The target is an SGNH hydrolase-type esterase domain-containing protein from Bacteroidota, possibly a single domain of the full protein. Its site combines an extended strand, neighboring helices rich in hydrophobic residues, and several loops.

Target sequence: MVRRKLPKVPIAFVSIKPSPSRQLIQPKVIETNSLIKAFLAKQKQTNYIDIYKDMIDDEGKPIASLFVEDNLHMNAKGYAIWIRAIEPYLLK

The starting minibinder has 94 residues and no reliably modelled position on the target: DDNELAVISFDLDDKSVTAVAIGKDGRPRYMVRFTADGKSEPIVAFDLPPESRKLLRSKAKRLASALSSDFAFDENASQFDPKGALEIVKKLLE

All structures and binding effects described here are computed predictions, not measurements. Mutations always refer to the binder.

## Round 1: A77G and A85V

A77G and A85V together are predicted to strengthen binding, giving a new best design. The binder now docks convincingly: loop residue Gly77 makes a backbone hydrogen bond to target Lys28, and Val85, in the second helix, rests against target Thr32. Glycine's flexibility or valine's extra nonpolar surface could be responsible.

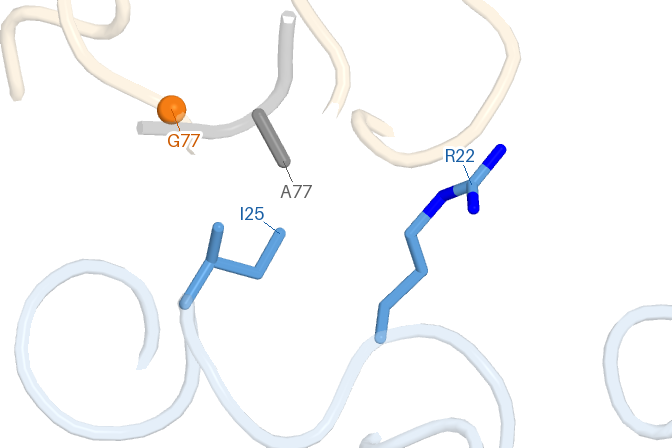
A77G with target Arg22 and Ile25, showing the old side chain in gray, the new in orange and target residues in blue. These views use one predicted model apiece and draw its polar contacts as dashes; some don't hold up in repeat predictions, and the text doesn't count them.

## Round 2: R33I and K90T

Adding R33I and K90T to the best design so far brings a predicted loss, so both are dropped. Previously, binder strand residue Arg33 grazed target His73, and helical Lys90 lay against target Phe39. Threonine may be too short to replace lysine's hydrocarbon stem, but no dependable pose remains to check this.

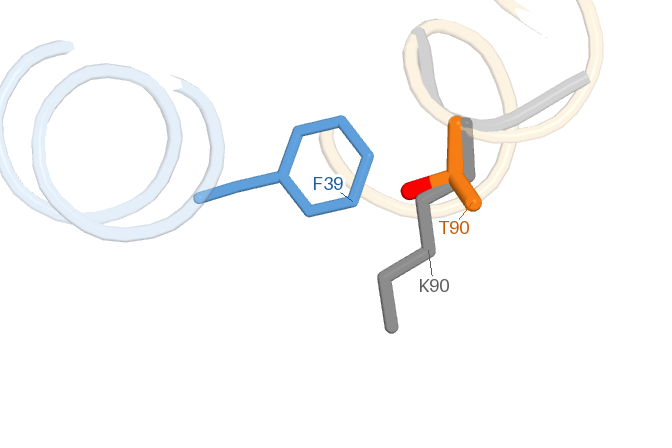
K90T with target Phe39.

## Round 3: A6V and E94S

A6V with E94S leaves predicted binding about the same, and neither is kept. In the binder's first strand, Val6 preserves alanine's backbone hydrogen bonds to target Pro10 and Ala12 and adds contact with target Val9. Terminal Ser94 retains a backbone bond to target Met1 and adds another hydrogen bond there. Extra contacts need not improve a design.

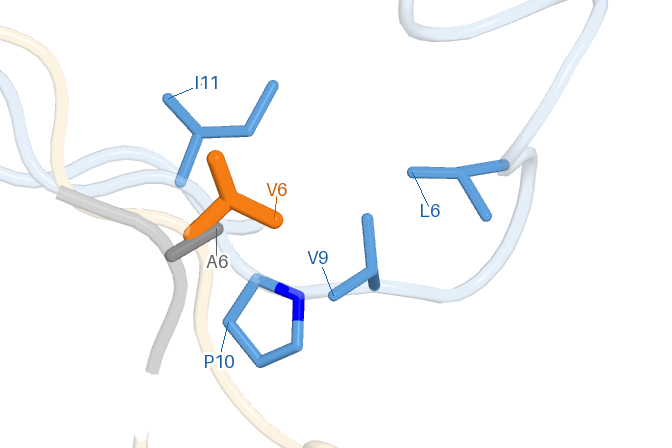
A6V with target Leu6, Val9, Pro10 and Ile11.

## Round 4: F73Y and G77R

The loop mutations F73Y and G77R make little predicted difference and are set aside. Binder Phe73 brushed target Arg22 and Ile25, whereas tyrosine makes no lasting contact. Arg77 only skims target Lys28, suggesting that glycine's hydrogen bond is dispensable.

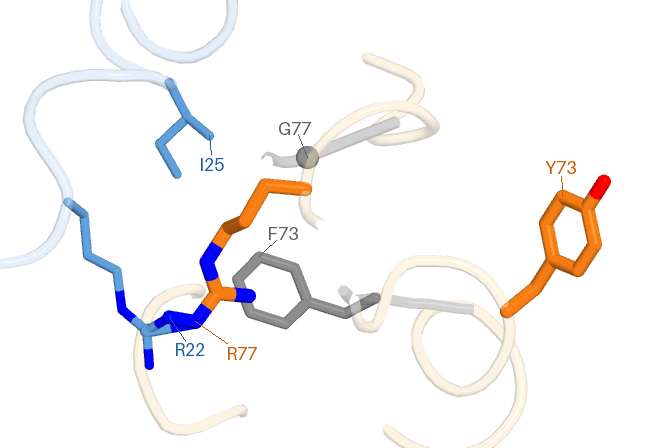
G77R and F73Y with target Arg22 and Ile25.

## Round 5: V7I and P82V

With V7I and P82V, the design is predicted to bind worse and is discarded. Binder strand residue Val7 sat against target Ala12, Trp82 and Ile86, while helical Pro82 met target Glu31 and Thr32. The mutant cannot be placed reliably, leaving it unclear which change is at fault.

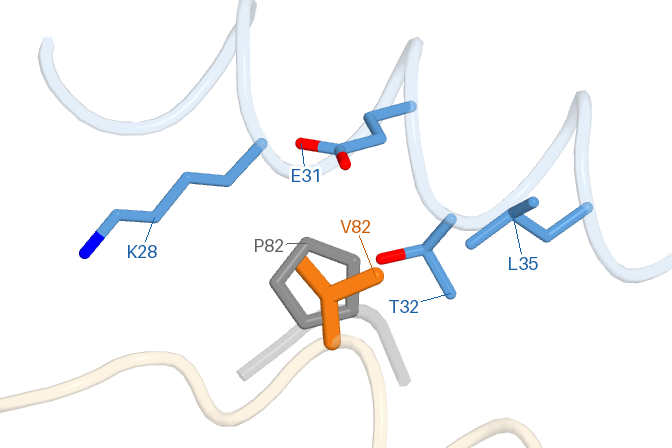
P82V with target Lys28, Glu31, Thr32 and Leu35.

## Round 6: L86E and E94Q

L86E plus E94Q is inferior by the score and is not retained. Binder Leu86, in the second helix, nestled against target Leu35, Ile36 and Phe39, and Glu94 bonded through its backbone to target Met1. Docking now becomes uncertain, plausibly because a charged glutamate is costly to bury in that oily patch.

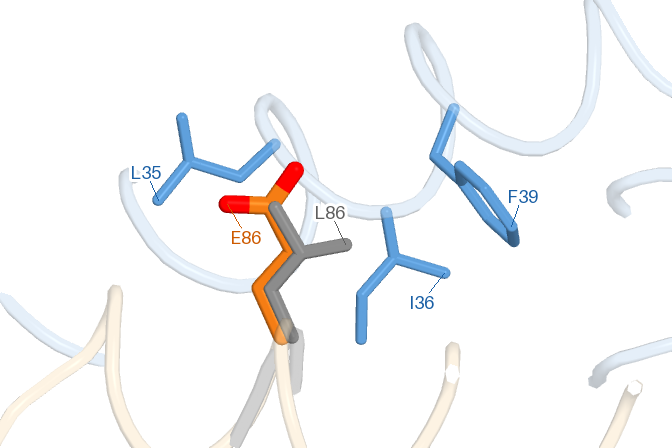
L86E with target Leu35, Ile36 and Phe39.

## Round 7: A6Y and F10L

A6Y and F10L, both in the first strand, yield a predicted gain and are carried forward. Binder Tyr6 keeps the backbone bonds and spreads across target Pro7, Val9 and Ile11. Leu10 contacts target Phe13, as phenylalanine did. Elsewhere, the binder's first helix gains contacts with target Arg4 and Leu6, while some other contacts disappear. Tyrosine's broad ring may cover more than alanine or valine could, though the credit belongs to the pair.

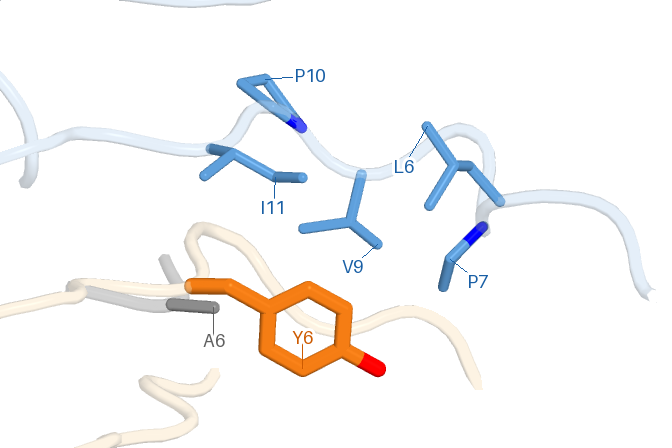
A6Y with target Leu6, Pro7, Val9, Pro10 and Ile11.

## Round 8: I22V and D81Y

I22V and D81Y are roughly neutral by the score, so the best design so far stands. In the binder's second strand, Val22 reaches target Leu90 just as isoleucine did. Binder loop position 81 makes no persistent contact with either side chain.

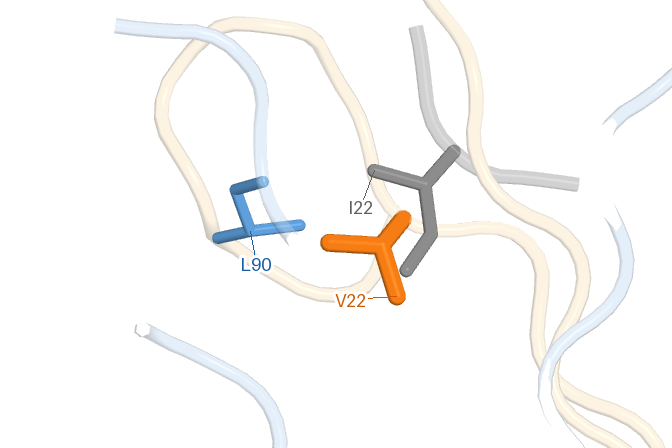
I22V with target Leu90.

## Round 9: P82V and K91L

Combining P82V with K91L is predicted to strengthen binding greatly, and both join the best design so far. Binder Val82 keeps proline's contacts with target Lys28, Glu31 and Thr32 and adds Leu35. Position 91, in the same helix, stays clear of the target before and after. The gain comes despite binder Asp13 losing a salt bridge to target Lys17.

Valine may extend the hydrophobic packing, and leucine may stabilize the helix. P82V also appeared in round 5's predicted loss, so its partner mutation or the surrounding sequence apparently matters.

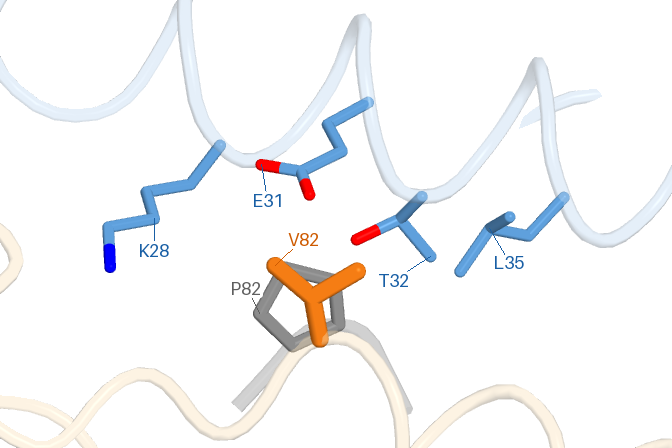
P82V with target Lys28, Glu31, Thr32 and Leu35.

## Round 10: F80Q and L86K

F80Q and L86K cause a large predicted loss and are rejected. The binder shifts, and its loop residue Gln80 gives up phenylalanine's contact with target Lys28. Binder Lys86 retains target Phe39 but loses Leu35 and Ile36. Together with round 6, this suggests that the patch disfavors either charge.

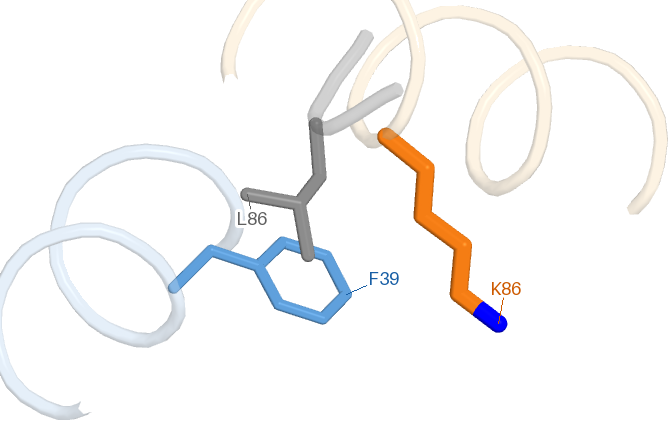
L86K with target Phe39, the old binder laid onto the new pose.

## Round 11: D1S and D81Y

The design carrying D1S and D81Y is predicted to bind much worse and is abandoned. Binder position 1 remains free, while Tyr81 now touches target Thr32. The pose moves, separating binder Phe80 from target Lys28 and binder Asp13 from target Arg22. Tyrosine's new contact may come at the expense of the existing fit.

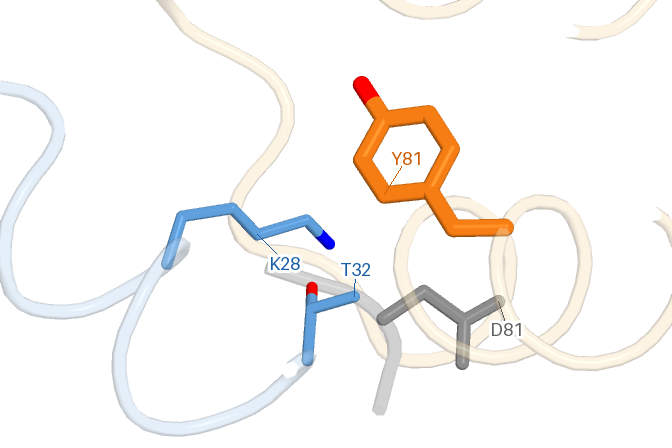
D81Y with target Lys28 and Thr32, the old binder laid onto the new pose.

## Round 12: S9D and D81Y

S9D with D81Y is far inferior by the score, and neither is adopted. Binder strand residue Ser9 touched target Val14 and Trp82, but aspartate keeps only Trp82. Tyr81 finds no stable partner, and neighboring binder Val82 loses target Lys28 and Glu31. A charge may suit this nonpolar surface poorly, though D81Y could also contribute.

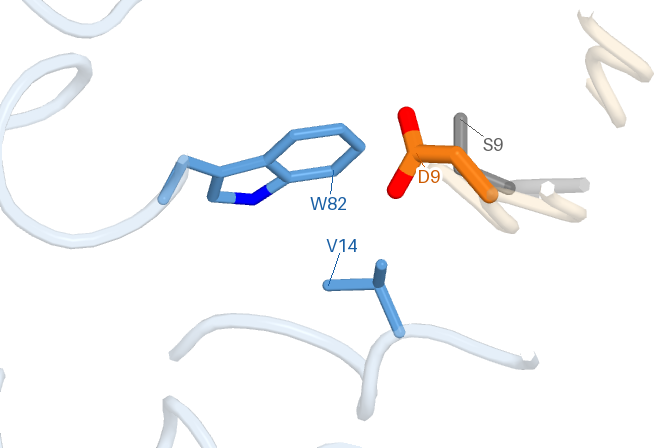
S9D with target Val14 and Trp82.

## Round 13: D1S and V7I

D1S and V7I are predicted to weaken binding sharply and are left behind. Binder Ser1 now grazes target Val9, and Ile7 contacts target Ile86 as valine did. Nearby, binder Leu5 loses target Ala12 and Leu90. Both designs containing V7I fare worse, hinting that its extra methyl group disturbs the strand's fit, but each shares the result with another mutation.

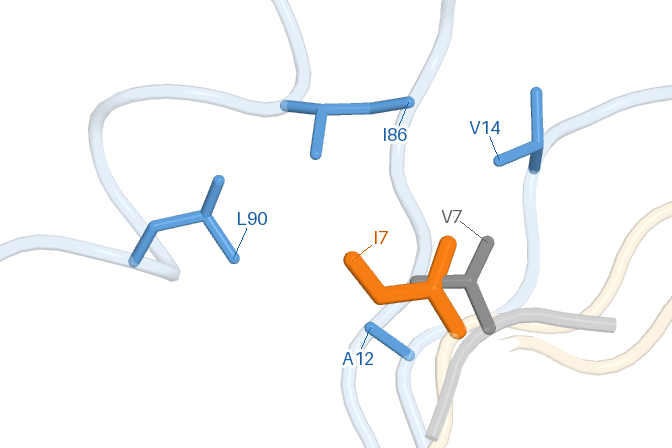
V7I with target Ala12, Val14, Ile86 and Leu90.

## Round 14: D14N and S52L

A large predicted loss follows D14N and S52L, so the best design so far is unchanged. Binder loop residue Asp14 hydrogen-bonded to target His73, a bond that asparagine fails to maintain. Position 52, in the binder's first helix, has no steady contact either way. The charged carboxylate may be the better partner for histidine.

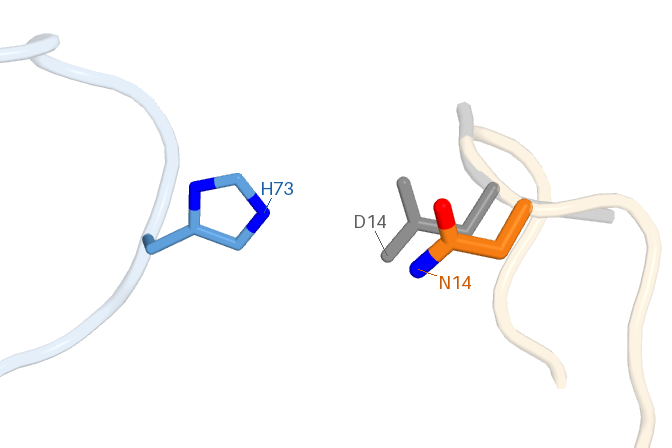
D14N with target His73.

## Round 15: F73L and F80L

F73L and F80L leave the design far worse by the score, and both are discarded. Binder Phe73 packed against target Ile25, whereas leucine only brushes it and Arg22. Binder Leu80 keeps target Lys28 and adds Val29, but the first strand loses contacts with target Val9, Phe13 and Leu90. The flat rings may seat this loop in a way leucine cannot.

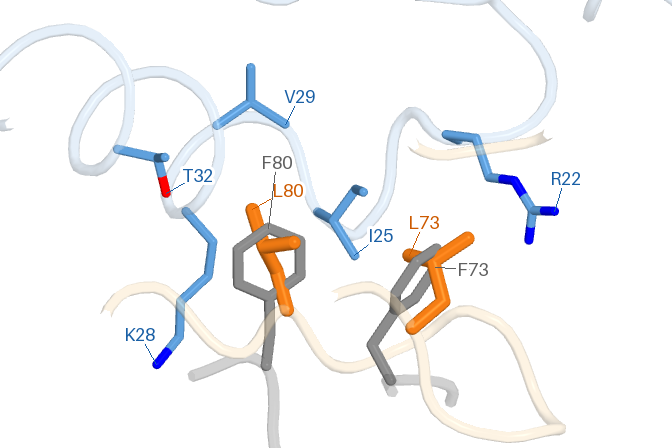
F80L and F73L with target Arg22, Ile25, Lys28, Val29 and Thr32.

## Round 16: D14S and N76H

D14S with N76H is predicted to bind far worse and is not kept. Binder Ser14 loses the hydrogen bond to target His73, and loop residue His76 loses asparagine's faint contacts with target Leu24 and Ile25. The parallel with round 14 supports a role for aspartate without isolating it.

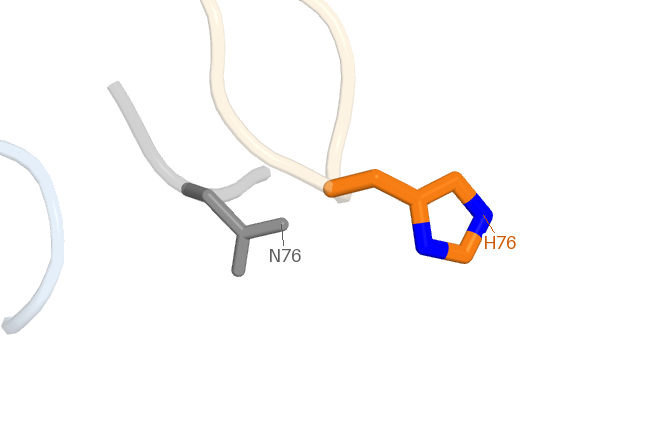
N76H, with the old binder laid onto the new pose and no target residue near enough to draw.

## What the predictions favor

The best design overall comes from round 9 and carries A6Y, F10L, A77G, P82V, A85V and K91L. It has a confidently modelled interface and is predicted to bind far better than the start.

Final sequence: DDNELYVISLDLDDKSVTAVAIGKDGRPRYMVRFTADGKSEPIVAFDLPPESRKLLRSKAKRLASALSSDFAFDENGSQFDVKGVLEIVKLLLE

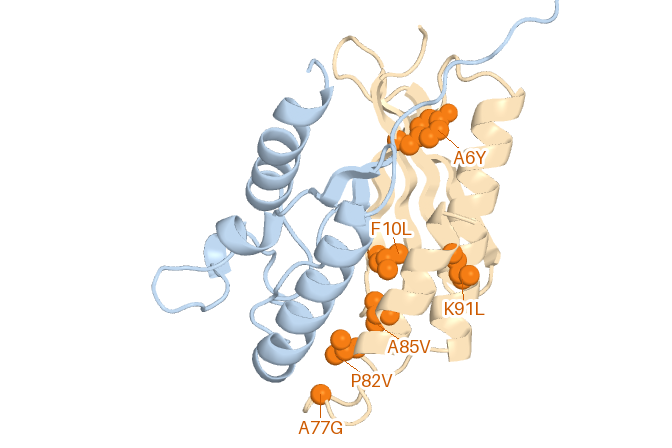
The final complex, with the target pale blue, the binder pale orange and side chains that differ from the start as orange spheres.

The predictions favor a binder strand paired with the target's strand, through backbone bonds from binder positions 6 and 8 to target Pro10, Ala12 and Val14. Along it, they favor a broad Tyr6 over target Val9 and Ile11, a compact Val7, a small uncharged Ser9 and a nonpolar Leu10 against target Phe13.

The binder's second helix supplies a hydrophobic face: Val82, Val85, Leu86 and Val89 cover target Thr32, Leu35 and Ile36, while Leu86, Lys90 and Leu93 meet target Phe39. In the loops, binder Asp13 and Asp14 pair with target Arg22 and His73, and binder Phe73 and Phe80 rest on target Ile25 and Lys28.

Because mutations came in pairs, individual preferences remain inferences. The predictions argue against a charge at binder positions 9 or 86, enlarging Val7, shortening Lys90, replacing Asp14, or exchanging both loop phenylalanines for leucine.